# Fitting a minibinder to the strands of a LytTR regulator

Tyrosine rings, aliphatic side chains and an arginine lie side by side on the strands of this site, bordered by loops rich in serine, threonine and asparagine. A binder has to cover the nonpolar carbon without leaving the neighbouring polar groups short of partners. The target is a LytTR family transcriptional regulator from Spirosoma, possibly just one domain of it.

Target sequence: MTSASAPNAIKLPSISDPVAIDFITYLEGYGNYTRVYQQAKSTPLVISQTLKWFEDQLPAFIRTHKSMMVNPSYVATISQGDDARTIRLKLVDGSWISVSRRRADLVRGKLTTLRR

The starting design is a 94-residue minibinder: GDDDDEDDDEYNEFNKELFDLMLKIIEEDPELKAVGKEKLAEEVLEEMIRISERARRLKRRNRRRYRRYKRKMLRAARRQLRRVLKARVRRARQ

The two are predicted to dock like this:
């Protein structure tokens, strides 16, 4: 998707064109590198920036885990396990997103507020 | 968690240099450049992580020795990353 006048995009190191934030589905931190997953793309971008750097750049995204951050627009389902703090998120594309136990209440609250 | 940025400065620098080295390898090799850095970076990410952890373990054991040998580690990493990248391209073409 393209916008002619004011795209909501982020300029990433080593990537020539700005990346449309609306197309980013989730991010995964991995050894001080970050994978940036995009809608309808099979290969994530690999960026030499920490997940914390992305958290600062993408305030609308939700940090669900020390190594995962999600675009709430792509969350389809909150799946609860054995207790209230054991949850996972399923994205519209079928991906599963881990949620740490200590973040479970915050993540549920944020998603509930956004999706009512 | 142990999130002190000052303790990780040299490790973060190593990871950035390793990433830049990977990009340079791809740009300098027409076969790799034709495949594209985005696909190849994903293919080699696990190897870059292994190299990075090896460097981190050396830094934890002996910071002075780590600083002395960092350049040698990056030279060895260049050979290893190039080998892995070329193997991935060869396999994809078959």
């Amino acid at each position: 998707m393209t916008s002619a006048s004011a795209p909501n995009a982020i300029k990433l190191p080593s990537i020539s064109d700005p990346v449309a934030i609306d197309f980013i589905t989730y991010l995964e931190g991995y050894g001080n590198y970050t994978r940036v997953y995009q809608q309808a793309k099979s290969t994530p971008l690999v960026i030499s920036q920490t997940l914390k750097w992305f958290e600062d750049q993408l305030p609308a995204f939700i940090r669900t885990h020390k190594s995962m951050m999600v675009n709430p627009s792509y969350v389809a389902t909150i799946s609860q396990g054995d207790d209230a703090r054991t949850i996972r998120l399923k994205l519209v594309d079928g991906s599963w997103i881990s949620v740490s136990r200590r973040r479970a209440d915050l993540v549920r609250g944020k998603l509930t507020t956004l999706r009512r | 968690g142990d999130d002190d940025d000052e303790d990780d400065d040299e490790y973060n620098e190593f990871n950035k240099e390793l990433f830049d080295l990977m990009l340079k390898i791809i740009e300098e090799d027409p076969e790799l450049k034709a495949v594209g850095k985005e696909k190849l970076a994903e293919e080699v990410l696990e190897e870059m992580i292994r190299i990075s952890e090896r460097a981190r373990r050396l830094k934890r054991r002996n910071r002075r020795r780590y600083r002395r040998y960092k350049r040698k580690m990056l030279r060895a990493a260049r050979r290893q990353l190039r080998r892995v990248l070329k193997a991935r391209v060869r396999r994809a073409r078959q």

Every structure and binding outcome here comes from computation, not measurement.

The binder meets the target with helices 1 and 3. Each step applies a script-chosen set of mutations to the reference, meaning the best design so far, which is initially the starting design. Mutated residues always belong to the binder, and target residues are identified as such.

Step 1. Aspartates 2 and 3 go to glutamate, and phenylalanine 19 to glutamine. The aspartates lie in a loop with no lasting target contact, while Phe19, on helix 1, rests against the target's Tyr33, Val46 and Ser48. Predicted affinity is badly compromised, and the reference stays. In a shifted pose, Gln19 hydrogen-bonds to the target's Ser48 and Val46 backbone but leaves Tyr33, and the binder's Asp20 bonds to target Ser14. The new polar contacts probably cannot repay the lost aromatic packing.

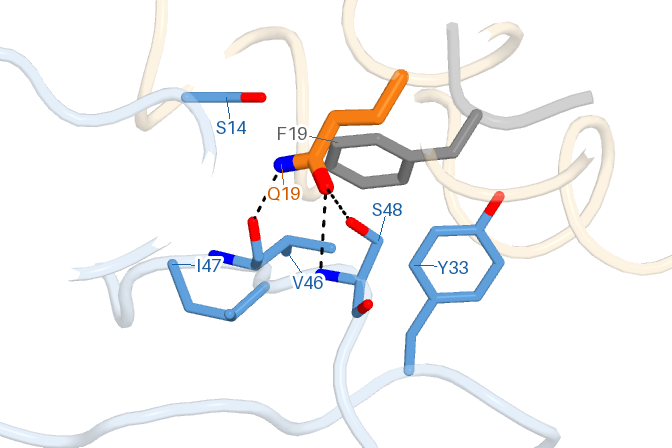
Phenylalanine 19 to glutamine near target Tyr33, Val46 and Ser48, with the old side chain gray, the new one orange and target residues blue. In every panel, a dashed line is a polar contact in that particular model; the description keeps to bonds found in a majority of the models.

Step 2. Aspartate 2 goes to glutamate, glutamate 42 to leucine, and tyrosine 69 to lysine. Only Glu42, on helix 3, engages the target, forming a salt bridge with Arg35 and lying against Thr43 and Pro44. In silico, these mutations should lower affinity, so they are dropped. Leu42 keeps that packing and adds target Val46, but gives up the salt bridge. Whether this trade or another mutation causes the loss is unclear.

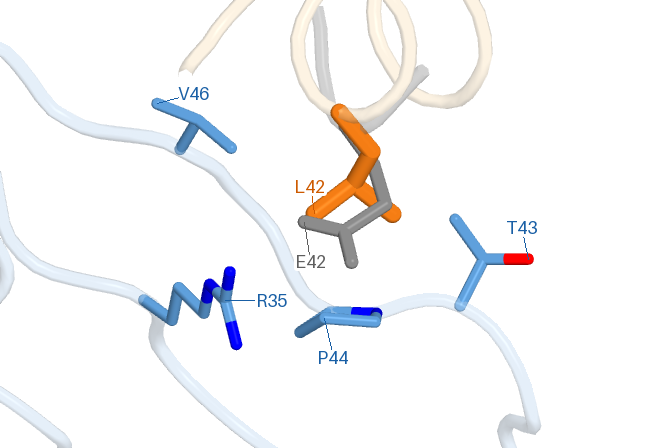
Glutamate 42 to leucine, with target Arg35, Thr43, Pro44 and Val46.

Step 3. Phenylalanine 19 goes to tryptophan, lysine 37 to aspartate, and glutamate 46 to aspartate. Phe19 covers the patch around target Tyr33, Lys37 hydrogen-bonds to the target's Ser14 backbone, and Glu46 has no steady partner. This variant is a weaker predicted binder than the reference and is set aside. Trp19 keeps the same neighbours and Asp46 gains a salt bridge to target Arg35, but Asp37 loses contact and the pose moves. The missing backbone bond or the larger ring may be responsible.

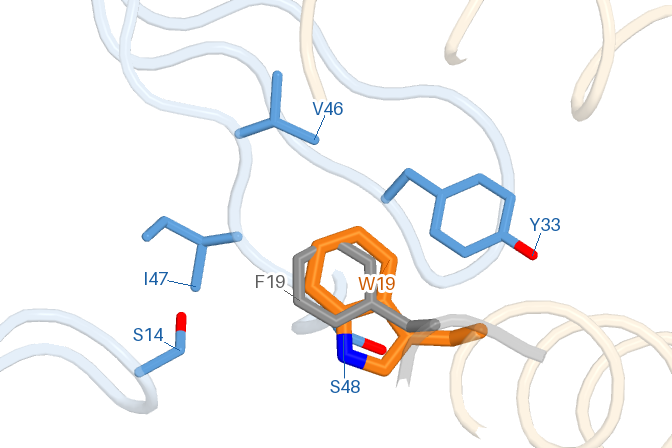
Phenylalanine 19 to tryptophan, with target Tyr33, Val46 and Ser48.

Step 4. Asparagine 15, phenylalanine 19 and isoleucine 49 all go to valine. Each touches the target's Tyr33: Asn15 adds a backbone hydrogen bond, Phe19 also reaches Val46 and Ser48, and Ile49 reaches Tyr30. The thing to know about this set is that it greatly weakens the modelled interaction, and it is not kept. No reliable pose emerges. Changing so much around one tyrosine at once plausibly leaves it poorly covered.

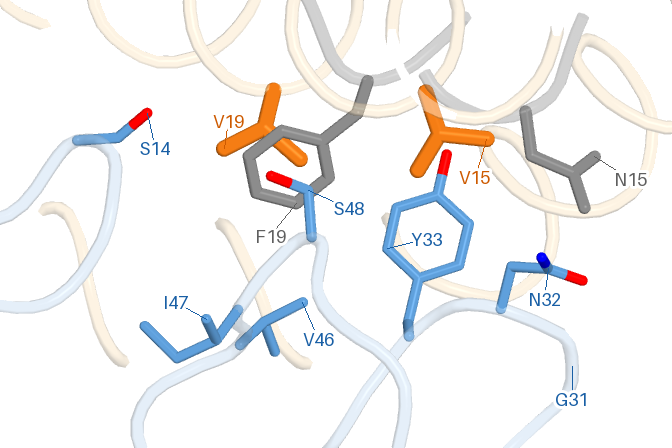
Phenylalanine 19 and asparagine 15 to valine, with target Asn32, Tyr33, Val46 and Ser48.

Step 5. Phenylalanine 19 goes to leucine, lysine 37 to glutamate, and isoleucine 49 to leucine. Phe19 and Ile49 flank the target's Tyr33, and Lys37 bonds to its Ser14 backbone. Against the reference, this variant is predicted to be far weaker, and it is discarded. Its placement is uncertain. Leucine preserves hydrophobicity but not shape, and glutamate cannot donate a hydrogen bond as lysine does, so either change could matter.

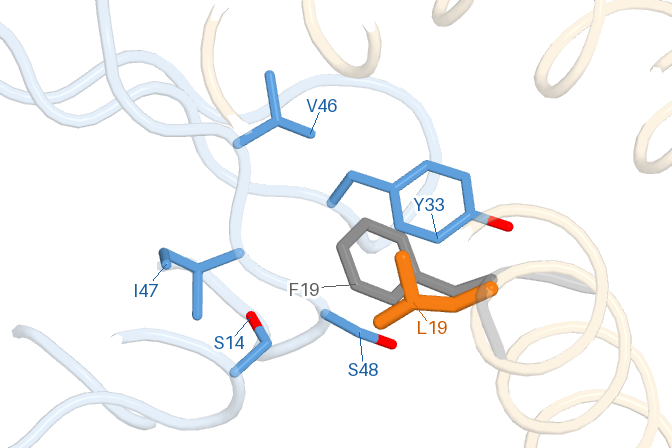
Phenylalanine 19 to leucine, overlaid on the reference pose, with target Tyr33, Val46 and Ser48.

Step 6. Leucine 18 goes to glutamate, leucine 23 to phenylalanine, and glutamate 38 to leucine. Leu18 grazes the target's Tyr33 and Leu23 its Ser14, while Glu38 leans on its Ile15 and Leu45. For this variant, computed affinity falls sharply, and the reference holds. There is no dependable pose to inspect. The two leucines may support the binder's own fold, which a new charge or ring could disturb.

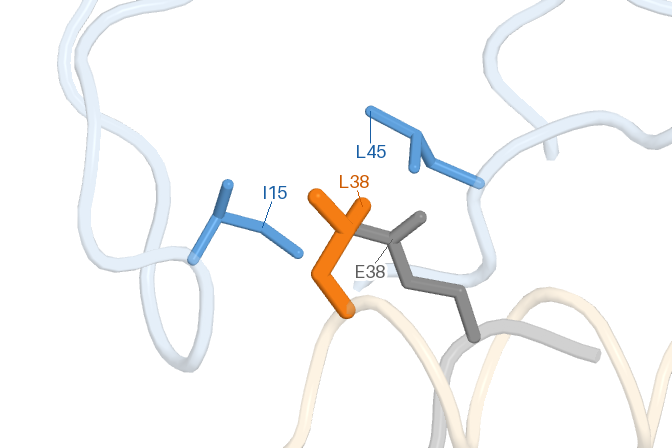
Glutamate 38 to leucine, with target Ile15 and Leu45.

Step 7. Lysine 16 goes to phenylalanine, leucine 45 to phenylalanine, and glutamate 46 to glutamine. Lys16 brushes the target's Ser48 and Glu46 makes no steady contact, while the binder's Leu45 nestles among target Tyr30, Tyr33, Arg35 and Val46. Predicted affinity is severely compromised, and the set is dropped. The complex cannot be modelled with confidence. One possibility is that a rigid ring fits badly in the space Leu45 fills.

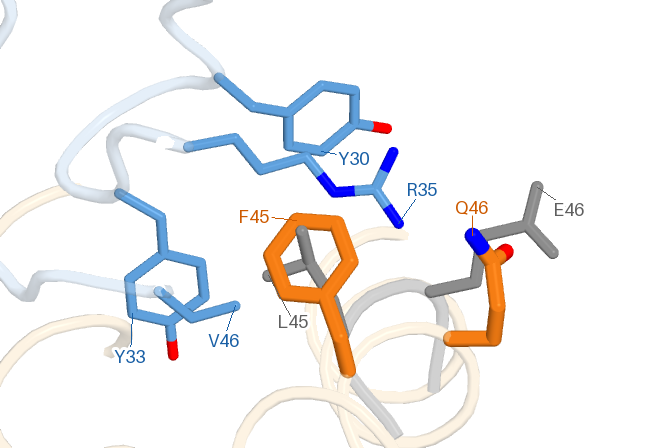
Leucine 45 to phenylalanine and glutamate 46 to glutamine, with target Tyr30, Tyr33, Arg35 and Val46.

Step 8. Leucine 18 goes to serine, phenylalanine 19 to tryptophan, and glutamate 38 to phenylalanine. Leu18 skims the target's Tyr33, Phe19 presses on it, and Glu38 meets target Ile15 and Leu45. In silico, this should lower affinity a great deal, so the reference stands. No convincing pose is found. Since Trp19 still docks in step 3, the mutations at 18 and 38 probably contribute.

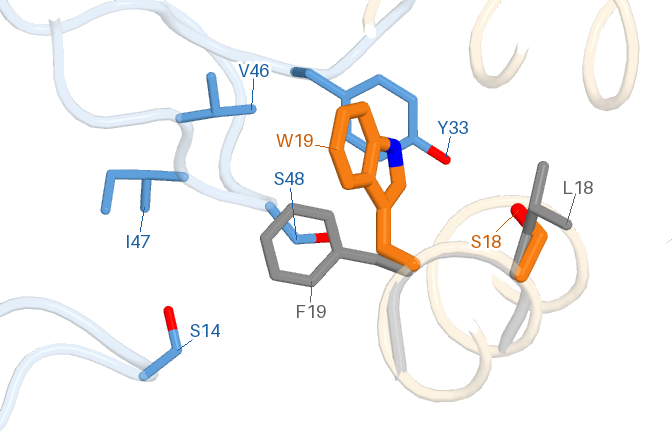
Phenylalanine 19 to tryptophan and leucine 18 to serine, overlaid on the reference pose, with target Tyr33, Val46 and Ser48.

Step 9. Phenylalanine 19 goes to isoleucine, lysine 37 to glutamate, and isoleucine 49 to lysine. The old residues supply packing around the target's Tyr33 and the bond to its Ser14. This variant is a much weaker predicted binder and goes no further. Its binding mode is unresolved. The positions match step 5, with the possible added cost of burying a charge against the target's tyrosines.

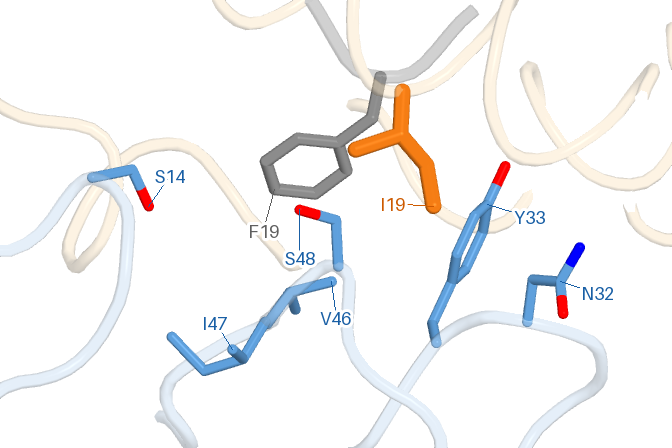
Phenylalanine 19 to isoleucine, with target Tyr33, Val46 and Ser48.

Step 10. Phenylalanine 19 goes to glutamine, leucine 23 to arginine, and glutamate 42 to isoleucine. Phe19 lies on the target's Tyr33, Leu23 just reaches Ser14, and Glu42 pairs with Arg35. The thing to know here is that the modelled interaction weakens drastically, leaving the reference in place. Unlike in step 1, no trustworthy pose survives. Removing ring and salt bridge together may loosen both helices' hold.

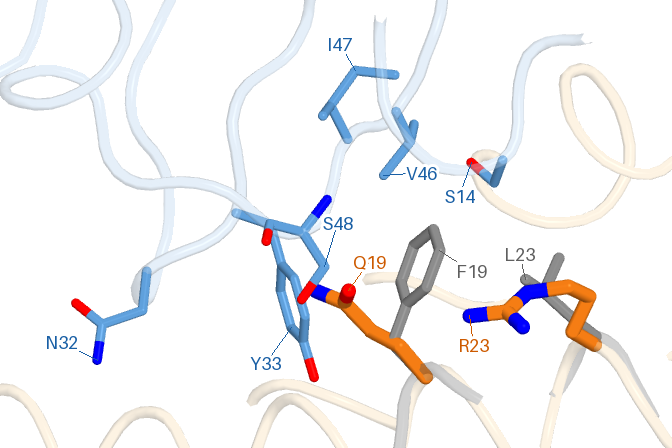
Phenylalanine 19 to glutamine and leucine 23 to arginine, overlaid on the reference pose, with target Ser14, Tyr33 and Val46.

Step 11. Alanine 41 goes to methionine, glutamate 42 to leucine, and serine 52 to phenylalanine. On the target, Ala41 touches Val46, Glu42 pairs with Arg35, and Ser52 grazes Tyr33. Versus the reference, the prediction is far weaker, and the set is discarded. The binder finds no settled position. Leu42 docks in step 2, so crowding from Met41 or Phe52 is a reasonable suspicion.

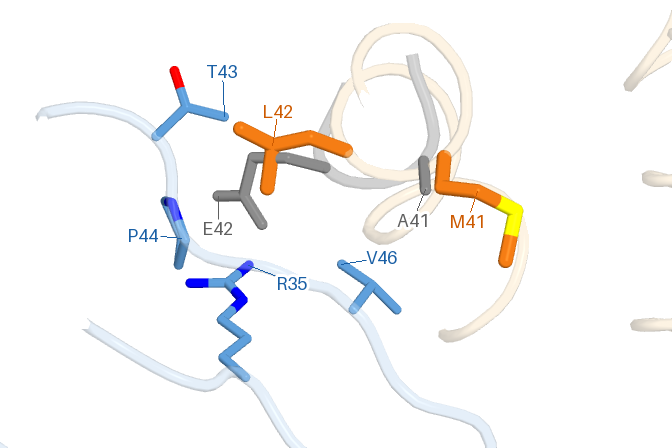
Glutamate 42 to leucine and alanine 41 to methionine, with target Arg35, Pro44 and Val46.

Step 12. Lysine 16 goes to histidine, alanine 41 to leucine, and isoleucine 49 to valine. Lys16 only brushes the target's Ser48, Ala41 touches its Val46, and Ile49 rests on its Tyr30 and Tyr33. For this variant, predicted affinity rises, and it becomes the reference. His16 lies against target Ser48 and hydrogen-bonds to both its side chain and backbone. Leu41 offers Val46 a larger nonpolar surface, and Val49 keeps both tyrosines while adding target Gly31. Better polar pairing and snugger packing could both help, though no single mutation can be credited.

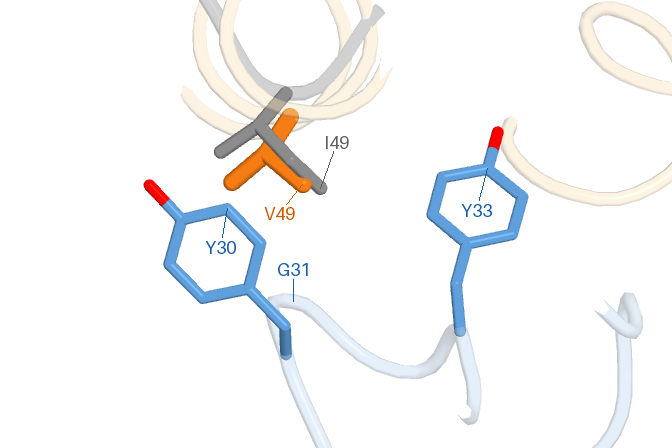
Isoleucine 49 to valine, with target Tyr30, Gly31 and Tyr33.

Step 13. Leucine 18 goes to tyrosine, leucine 41 to glutamate, and glutamate 42 to glutamine. Leu18 skims the target's Tyr33, Leu41 covers its Val46, and Glu42 bridges to its Arg35. Predicted affinity is heavily compromised, so the step 12 design remains the reference. No credible pose results. A carboxylate is a poor partner for valine, making Glu41 a likely contributor.

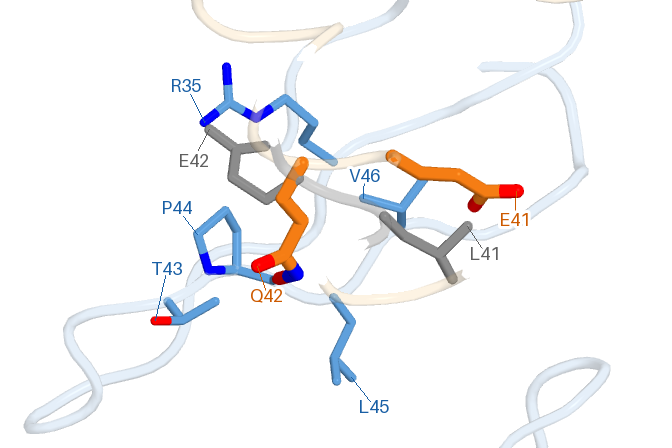
Glutamate 42 to glutamine and leucine 41 to glutamate, with target Arg35, Pro44 and Val46.

Step 14. Aspartate 5 goes to tyrosine, glutamate 10 to asparagine, and asparagine 15 to tryptophan. Asp5 grazes the target's Lys66 and Arg102, and Glu10 has no steady partner. Asn15 lies against target Tyr33, with hydrogen bonds there and to the Gly31 backbone. In silico, affinity should drop steeply, and these mutations are not kept. The docking is unreliable, perhaps because tryptophan is too bulky to reproduce asparagine's close polar fit.

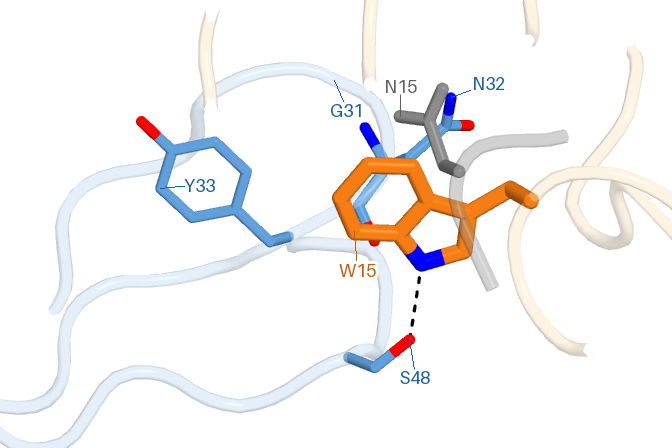
Asparagine 15 to tryptophan, with target Gly31, Asn32 and Tyr33.

Step 15. Histidine 16 goes back to lysine, phenylalanine 19 to alanine, and glutamate 27 to aspartate. His16 bonds to the target's Ser48, Phe19 spans its Ser14, Tyr33, Val46 and Ser48, and Glu27 has no regular contact. This variant is predicted to bind far more weakly than the reference and is dropped. Lys16 loses hold of Ser48, and Ala19 scarcely reaches Tyr33 and Ser48. Helix 1 apparently surrenders much of its polar and nonpolar grip together.

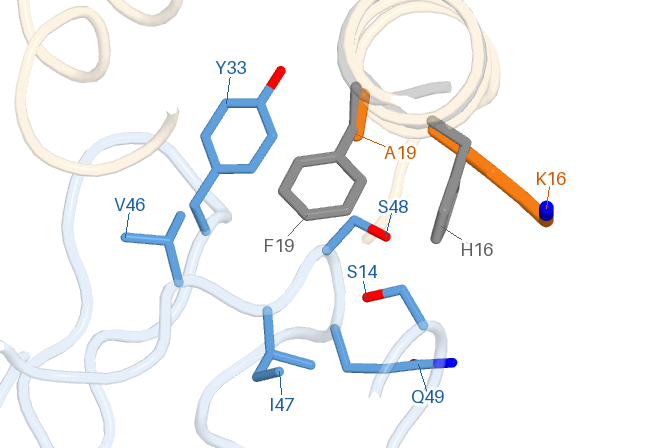
Phenylalanine 19 to alanine and histidine 16 to lysine, with target Tyr33, Val46 and Ser48.

Step 16. Aspartate 2 goes to glutamate, glutamate 42 to leucine, and valine 44 to glycine. Asp2 brushes the target's Arg102, Glu42 meets its Arg35, Thr43 and Pro44, and Val44 has no steady target contact. The thing to know about this set is that it strengthens the modelled interaction, giving a new reference. Leu42 trades the salt bridge for packing on target Pro44 and Val46, while Glu2 and Gly44 make no lasting contact. Step 2 shares two of these mutations yet fares worse. Leu42 may work better beside Leu41, but the designs also differ elsewhere, and the contacts do not settle it.

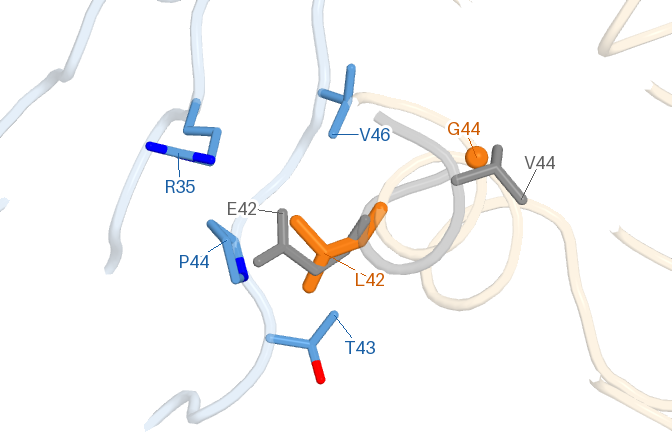
Glutamate 42 to leucine and valine 44 to glycine, with target Arg35, Thr43, Pro44 and Val46.

Step 17. Phenylalanine 19 goes to histidine, leucine 41 to glycine, and valine 49 to alanine. Phe19 spreads across the target's Ser14, Tyr33, Val46, Ile47 and Ser48, Leu41 covers Val46, and Val49 meets Tyr30, Gly31 and Tyr33. Compared with the reference, computed binding is much weaker, and the set is discarded. No pose is well supported. Each mutation removes nonpolar surface, probably leaving the site underpacked.

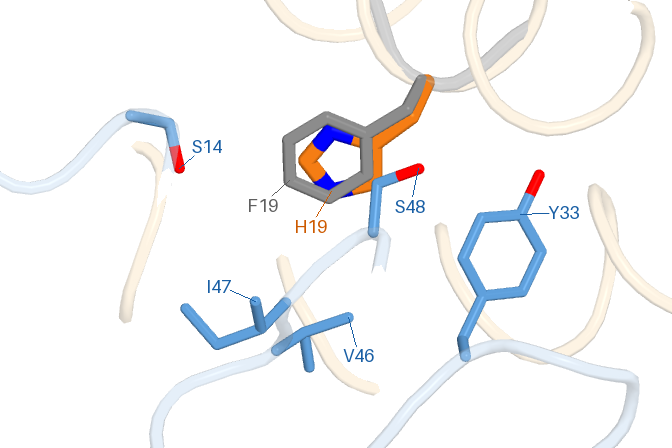
Phenylalanine 19 to histidine, overlaid on the reference pose, with target Tyr33, Val46 and Ser48.

Step 18. Aspartate 3 goes to glutamate, phenylalanine 19 to glutamine, and lysine 86 to arginine. Only Phe19 steadily touches the target, on the patch around Tyr33 and Val46. For this variant, predicted affinity falls, and the reference is retained. Gln19 again hydrogen-bonds to target Ser48 and the Val46 backbone, but packs only against Ser48. With the other two positions still out of contact, losing the ring is the likeliest explanation.

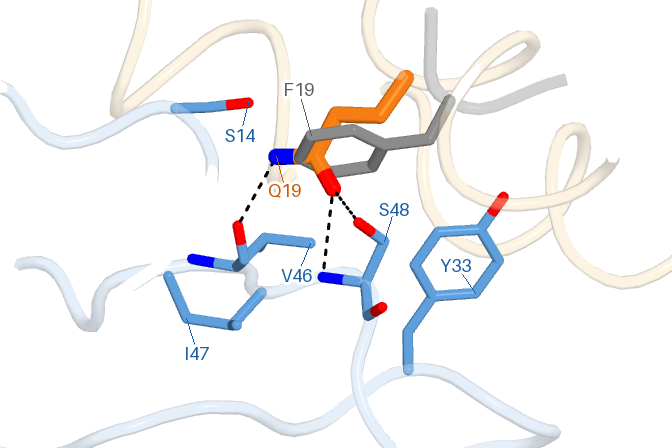
Phenylalanine 19 to glutamine, with target Ser14, Tyr33, Val46, Ile47 and Ser48.

Step 19. Glutamate 38 goes to tyrosine, leucine 45 to alanine, and glutamate 46 to phenylalanine. Glu38 touches the target's Leu45 and Glu46 grazes its Tyr30, while the binder's Leu45 sits among target Tyr30, Tyr33, Arg35 and Val46. Predicted affinity is deeply compromised, and the set is dropped. The model offers no secure pose. Alanine would leave a central gap that rings added at the edges seem unable to offset.

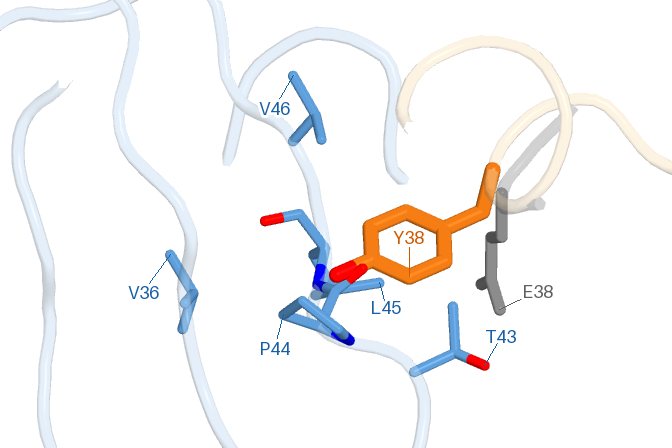
Glutamate 38 to tyrosine, overlaid on the reference pose, with target Pro44, Leu45 and Val46.

The best design overall comes from step 16 and carries the mutations of step 12 as well. It has Glu2, His16, Leu41, Leu42, Gly44 and Val49, forms a confidently modelled interface, and is predicted to bind far better than the starting design.

Final sequence: GEDDDEDDDEYNEFNHELFDLMLKIIEEDPELKAVGKEKLLLEGLEEMVRISERARRLKRRNRRRYRRYKRKMLRAARRQLRRVLKARVRRARQ

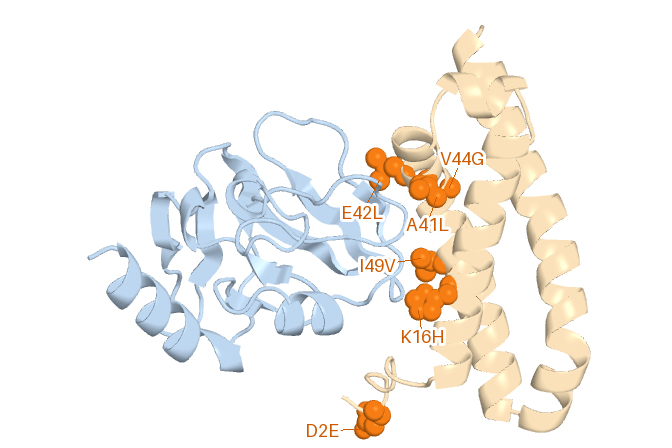
The final complex, with the target pale blue, the binder pale orange and side chains that differ from the start as orange spheres.

So what does this target want? The predictions favor close nonpolar cover of its Tyr30, Tyr33 and Val46. On the binder, that means phenylalanine at 19, where every variant carrying a replacement fares worse, and leucine at 45, with Met48 and a compact Val49 against the aromatic surface. Leucines at 41 and 42 extend the cover over target Val46 and Pro44. The salt bridge to target Arg35 appears dispensable, although Leu42 is favored in only one of the combinations tried.

Around that core, the predictions favor well-placed hydrogen bonds: Asn15 to the target's Gly31 and Tyr33, His16 to its Ser48, and Lys37 to its Ser14 backbone. They disfavor designs that put charges at binder positions 41 or 49, an acid at 37, a much larger or smaller residue at 45, or bulky groups at 15 and 52, as well as those that replace Leu18, Leu23 or Glu38. Because the mutations always come in groups, these are preferences inferred from combinations, and the most consistent is to keep the phenylalanine ring against the target's Tyr33.